# Designing a minibinder against ribonuclease VapC9

The target is VapC9, a ribonuclease from Archaeoglobus fulgidus. Its binding site is a mostly helical surface where a hydrophobic patch is bordered by charged side chains, many of them positive.

Target sequence: MEADRGRNNKVRCAVVDTNVLMYVYLNKADVVGQLREFGFSRFLITASVKRELEKLEMSLRGKEKVAARFALKLLEHFEVVETESEGDPSLIEAAEKYGCILITNDKELKRKAKQRGIPVGYLKEDKRVFVELLD

Starting binder, 74 residues long: QSPATRAMRAYFRANRDRFSRDPEAFAREYKRLFRRLRRRGGSLDELFENLFDVVEILNISSRILFELFQDLID

Predicted complex (target, then binder):
């Protein structure tokens, strides 16, 4: 079977839940670097979820505030996409629309993504990226 | 915020021209002072919060910020 040159599976993208990016500081998790090792070269976030993180960062203090600031700094290198839905549903919407893997530790969000045929990944032990096999 | 952390921030602000022109010198000096304050019991979270402030003042690239993070988080 020849590789499909025009299909998006050659340009692998990931929609990353910002709660996962918090672990970059909170647990020294190199989330983006590990995803690059799996072959993902495009990173997406929805405008809705990015705005939620911006608002949250303003009200946080201490460790959590630093974690949010590192997450926001990483997001400067992400593509920001618009969605009709807000919050967690927007991550599924974006992953489906752009053919991306969804990276989240939220069990309900993973379940919903899988039901729609969206590949998923997560942080095992809040540090190591685990990516389910892409069909 | 501790007086030592405030003094560290003031030091970088006062030397903004030097460190803006030489981000590698900034990285070396920030690491040295960070480690010194950590040995004296300084707060990890406070020092990283201070790093964000100083990086903004000096207009330091995010790449250098993350390199410093990687060197200092252990």
């Amino acid at each position: 079977m020849e590789a499909d040159r025009g299909r998006n599976n050659k340009v692998r993208c990931a929609v990353v839940d910002t709660n996962v990016l918090m672990y970059v500081y909170l647990n020294k998790a190199d989330v983006v670097g590990q995803l690059r090792e799996f072959g993902f070269s495009r990173f997406l976030i929805t405008a809705s979820v990015k705005r939620e993180l911006e608002k949250l960062e303003m009200s946080l203090r201490g460790k959590e505030k630093v974690a949010a600031r590192f997450a926001l700094k990483l997001l400067e290198h992400f593509e920001v996409v618009e969605t009709e839905s807000e919050g967690d549903p927007s991550l599924i919407e974006a992953a489906e629309k752009y053919g991306c893997i969804l990276i989240t530790n939220d069990k309900e969000l993973k379940r919903k993504a899988k039901q729609r045929g969206i590949p998923v990944g997560y942080l095992k032990e809040d540090k190591r990226v685990f990516v389910e096999l892409l069909d | 915020q501790s007086p030592a952390t405030r003094a560290m921030r003031a030091y970088f602000r006062a030397n903004r021209d030097r460190f803006s022109r030489d981000p590698e010198a900034f990285a070396r000096e920030y690491k040295r002072l960070f480690r010194r304050l950590r040995r004296r019991g300084g707060s990890l979270d406070e020092l990283f919060e201070n790093l964000f402030d100083v990086v903004e003042i000096l207009n330091i690239s995010s790449r250098i910020l993350f390199e410093l993070f990687q060197d200092l988080i252990d």

At the start, binder F48 and F52 on helix 3 and L65, F66 and F69 on helix 4 cover the patch formed by target V24, Y25, F70 and L74. All structures and binding outcomes here are computational predictions, and none has been measured. Each step mutates the baseline, the best design so far.

## Step 1: L65H and F66W

Say we build L65H and F66W into the binder: gain, loss, or no real change in binding?

A large predicted loss, so neither mutation is kept. On helix 4, L65 rests against target F70 and K73, which histidine only grazes. Tryptophan at 66 keeps target F70 and L74 but trades K73 for V24. A polar ring may suit this patch poorly, or the tryptophan may be too bulky.

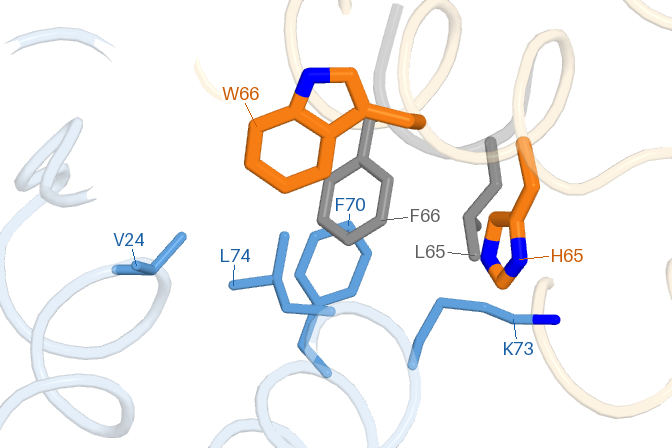
L65H and F66W near target V24, F70, K73 and L74, with old side chains gray, new ones orange and target residues blue. Only one of the repeated predictions is pictured each time, with dashes for its possible hydrogen bonds; the text counts only contacts that most of the models share.

## Step 2: Q70F and I73S

Would Q70F with I73S compromise the binder's hold?

Unlikely; the hold is predicted to tighten, and both mutations enter the baseline. Binder Q70, on helix 4, has no lasting partner, whereas phenylalanine lies along the target loop at K28, A29 and D30. Serine at 73 stays against target K28, giving up isoleucine's backbone hydrogen bond there and its contact with target Y25. Binder E56 also gains a salt bridge to target K73. This step alone cannot divide the credit.

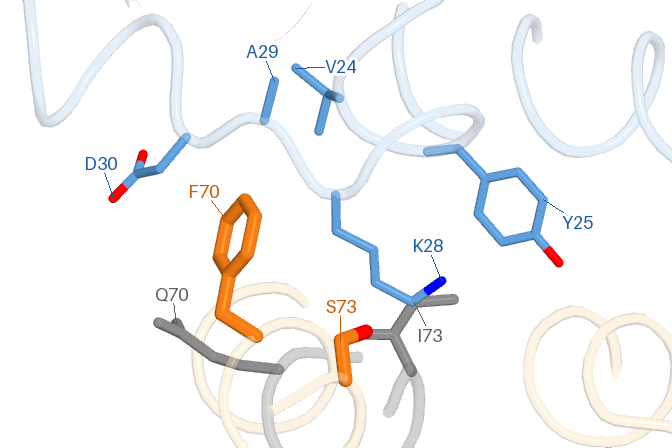
Q70F and I73S beside target V24, Y25, K28, A29 and D30.

## Step 3: F69M

What outcome would you predict for complex formation with F69M?

It is predicted to be essentially unaffected, and the baseline stays. Methionine on helix 4 reaches the same target residues as phenylalanine: V24, Y25, K28 and F70. Although two salt bridges disappear elsewhere, a flexible hydrophobic chain seems able to stand in for the ring.

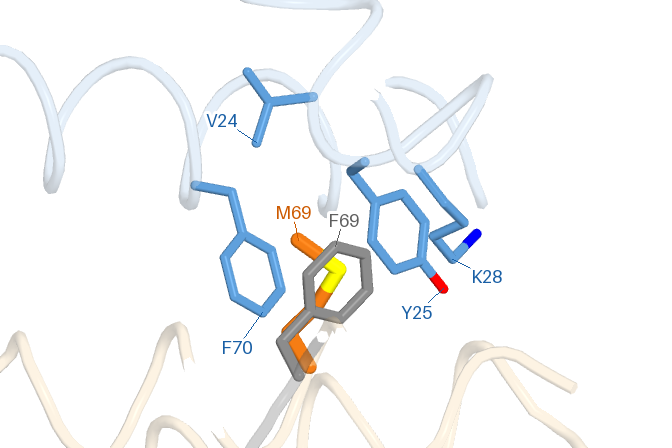
F69M among target V24, Y25, K28 and F70.

## Step 4: S73I

What does S73I do to the strength of the complex?

It greatly weakens the modelled complex, so serine stays. Isoleucine touches target K28 and regains the backbone hydrogen bond, yet binder D53 and E56 lose their salt bridges to target R69 and K73. This reversal shows that serine matters to the gain in step 2. A small residue at this end of helix 4 may let the binder seat better.

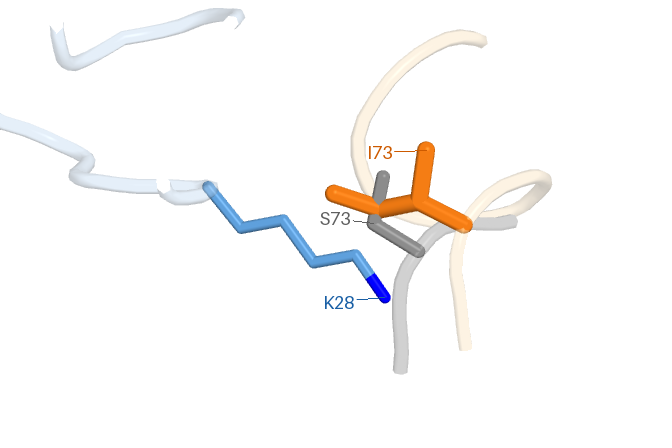
S73I next to target K28.

## Step 5: S62Q and F66W

If we introduce S62Q and F66W, does binding rise, fall or hold steady?

It is predicted to fall, and both mutations are dropped. On helix 4, glutamine adds hydrogen bonds to target E76 and the K73 backbone, while tryptophan adds target V24. However, binder D53 loses its salt bridge, binder L65 leaves target F70, and binder F70 leaves target K28. The larger side chains may gain contacts at their neighbours' expense.

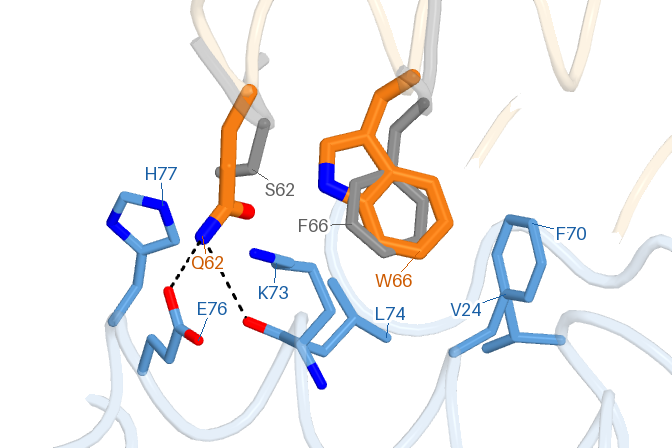
S62Q and F66W with target V24, F70, K73, L74, E76 and H77.

## Step 6: D45S and F48A

Are D45S and F48A likely to loosen the binder's grip?

Yes, the predicted loss is severe, and neither is kept. On helix 3, D45 hydrogen-bonds to target Y25 and pairs with target K63, while F48 leans on that same tyrosine. With both shortened, the binder cannot be placed reliably, so its new contacts are unknown. One or both residues probably anchor this helix.

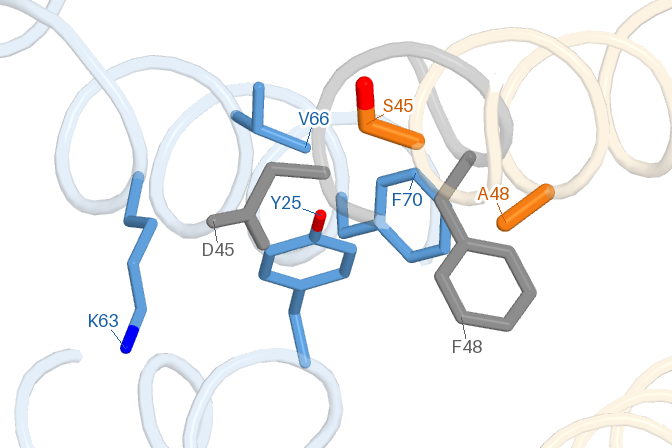
D45S and F48A with target Y25, K63, V66 and F70.

## Step 7: L65I and F69Y

How should complex formation respond to L65I with F69Y?

It is predicted to be strongly disfavoured, leaving the baseline unchanged. Isoleucine keeps leucine's contact with target F70. Tyrosine hydrogen-bonds to the backbone of target V24 and Y25 but stops packing against V24. Elsewhere, binder E56 loses its salt bridge and S62 its hydrogen bond to target H77. Neither helix 4 mutation can be blamed separately.

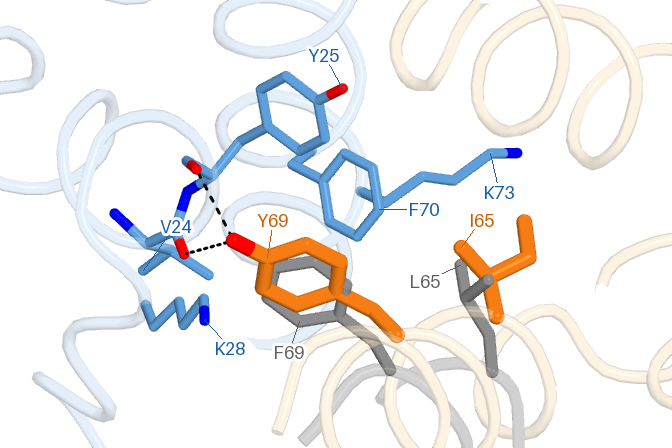
L65I and F69Y near target V24, Y25, K28, F70 and K73.

## Step 8: F52Y and S73Q

What happens to the strength of the complex with F52Y and S73Q?

It is computed to drop, so both are set aside. Tyrosine on helix 3 keeps phenylalanine's partners, target R69, F70 and K73, and glutamine adds a hydrogen bond to target K28. Binder E56, however, now sits near the similarly negative target E76. That repulsion, or added bulk at either position, may outweigh the new bond.

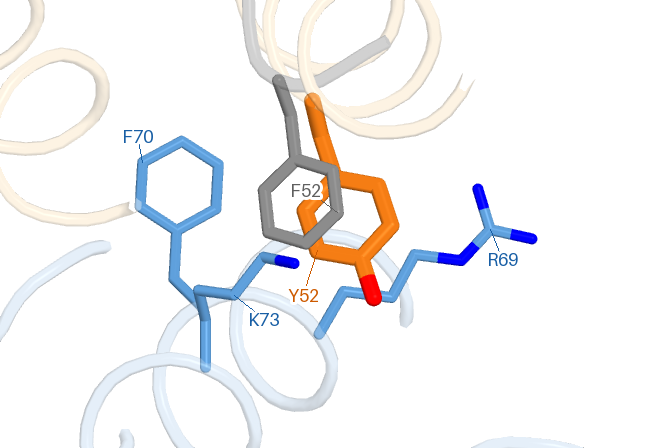
F52Y against target R69, F70 and K73.

## Step 9: F69Y and S73L

Suppose the binder carries F69Y and S73L: gain, loss, or no real change?

A large loss in predicted binding, and the baseline stands. Tyrosine again bonds to the backbone of target V24 and Y25, and leucine touches target K28 as serine does. Binder E56 and S62 both lose interactions with target K73. The result fits a preference for a small residue at binder position 73, though tyrosine may contribute.

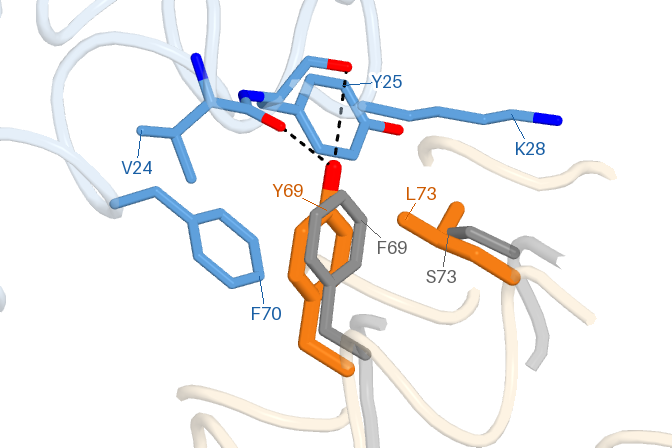
F69Y and S73L beside target V24, Y25, K28 and F70.

## Step 10: N59D

Would N59D compromise the hold on the target?

Unlikely; the modelled hold stays about the same, and N59 remains. Neither asparagine nor aspartate makes a stable target contact from this binder loop, which probably explains why the added charge matters little.

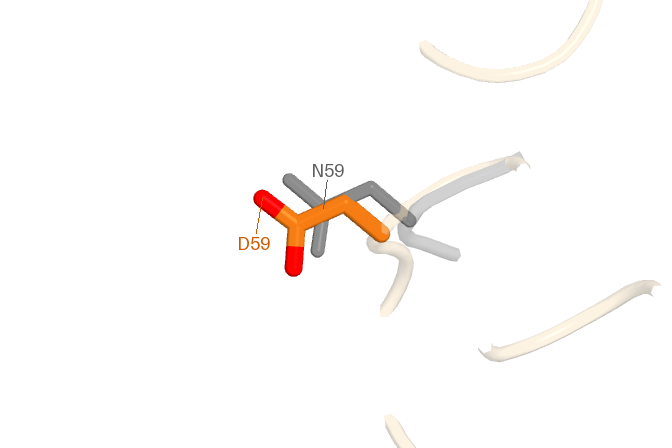
N59D, with no target residue close enough to draw.

## Step 11: F52I

What do you expect F52I to mean for complex formation?

Formation is predicted to be favoured, and I52 joins the baseline. Like phenylalanine, isoleucine meets target R69, F70 and K73. The gains appear along helix 3: binder F48 reaches target F70, while binder E49 packs against target R69 and E56 forms a salt bridge with it. A smaller hydrophobic residue may let these neighbours settle closer.

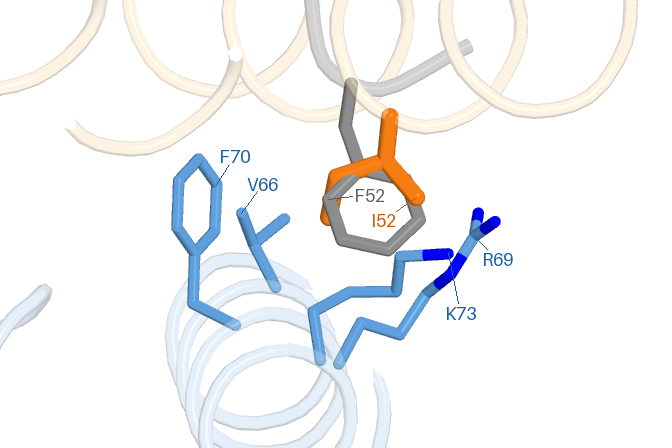
F52I with target V66, R69, F70 and K73.

## Step 12: E67R

What does E67R do to the strength of the complex?

Nothing notable is predicted, so the baseline stays. Neither side chain at this helix 4 position steadily engages the target. Binder R63 gains contact with target H77 but approaches the positive target R36, and binder F69 loses target K28. These shifts may cancel.

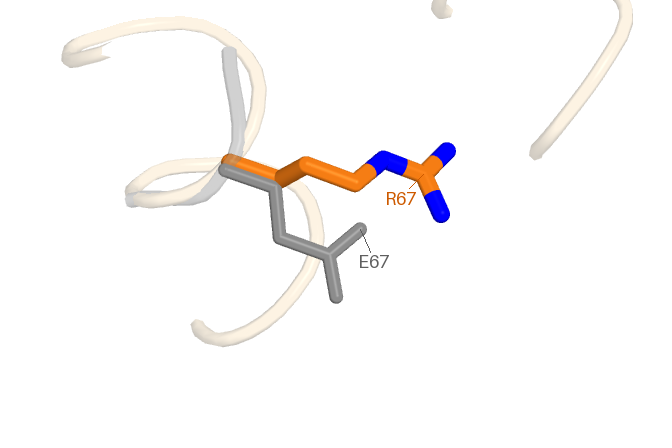
E67R, with no target residue within drawing range.

## Step 13: D74Q

Say we engineer in D74Q: is binding better, worse or much the same?

Much the same by prediction, and the mutation is not adopted. The binder's last residue has no persistent target partner as either aspartate or glutamine, so removing its side-chain charge appears to matter little.

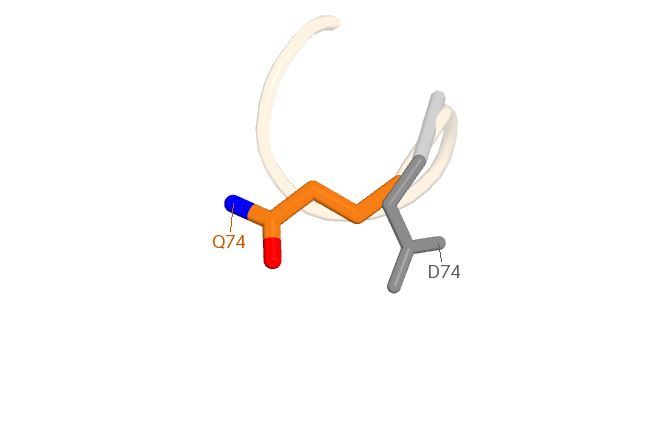
D74Q, with no target residue near enough to show.

## Step 14: L65I and E67R

Would L65I together with E67R weaken the binder's hold?

Unlikely; the hold is predicted to tighten slightly, and both are carried forward. Isoleucine meets target F70 and K73 just as leucine does, and R67 has no steady partner. Binder E56 adds packing against target K73, and binder R63 against target H77. Since E67R alone changes little, the small gain may come from isoleucine's branched shape or from the combination.

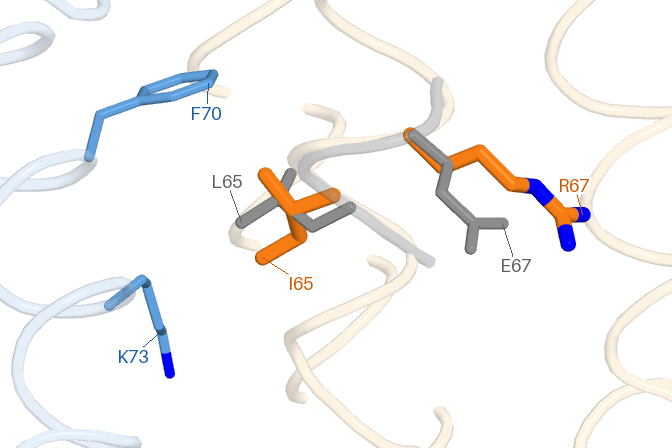
L65I and E67R with target F70 and K73.

## Step 15: F69Y

How would F69Y by itself affect complex formation?

It is predicted to have little effect, and F69 stays. Tyrosine gains a hydrogen bond to the target Y25 backbone but loses target V24, and binder D74 pairs with target K28 as S73 leaves it. The same I65 and Y69 fare badly in step 7, without I52 and R67. Context evidently matters, though the contacts do not clearly explain how.

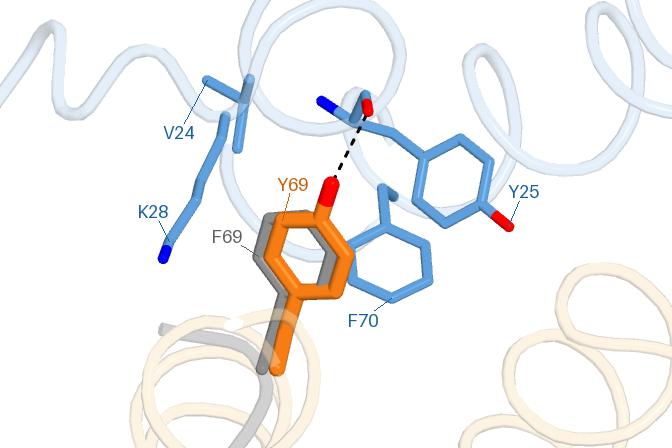
F69Y among target V24, Y25, K28 and F70.

## What this target wants from a binder

The best design comes from step 14 and carries F52I, L65I, E67R, Q70F and I73S. It is predicted to bind far better than the start, with a confidently modelled interface.

Final sequence: QSPATRAMRAYFRANRDRFSRDPEAFAREYKRLFRRLRRRGGSLDELFENLIDVVEILNISSRIIFRLFFDLSD

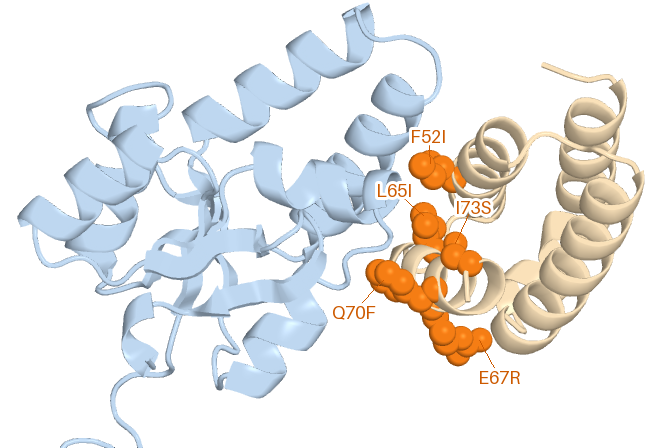
The final complex, with the target pale blue, the binder pale orange and side chains that differ from the start as orange spheres.

The predictions favour a hydrophobic centre of binder F48, I52, I65, F66 and F69, all touching target F70. Isoleucine outperforms phenylalanine at 52, while position 69 accepts methionine and, in one setting, tyrosine. At the target's K28 loop they favour a small serine at binder position 73, alongside binder F70, whose own benefit is unproven.

Around this centre, the favoured design answers positive charges with acidic residues: binder D45 pairs with target K63, binder E49, D53 and E56 with target R69, and E56 also with target K73. Binder S62 hydrogen-bonds to target E76 and H77.

The predictions argue against large residues at binder position 73 and against trimming D45 and F48 together. Histidine at 65 and tryptophan at 66 are suspect, though tested only alongside other mutations. An extra hydrogen bond brings no predicted gain in the steps where it comes with lost packing or salt bridges.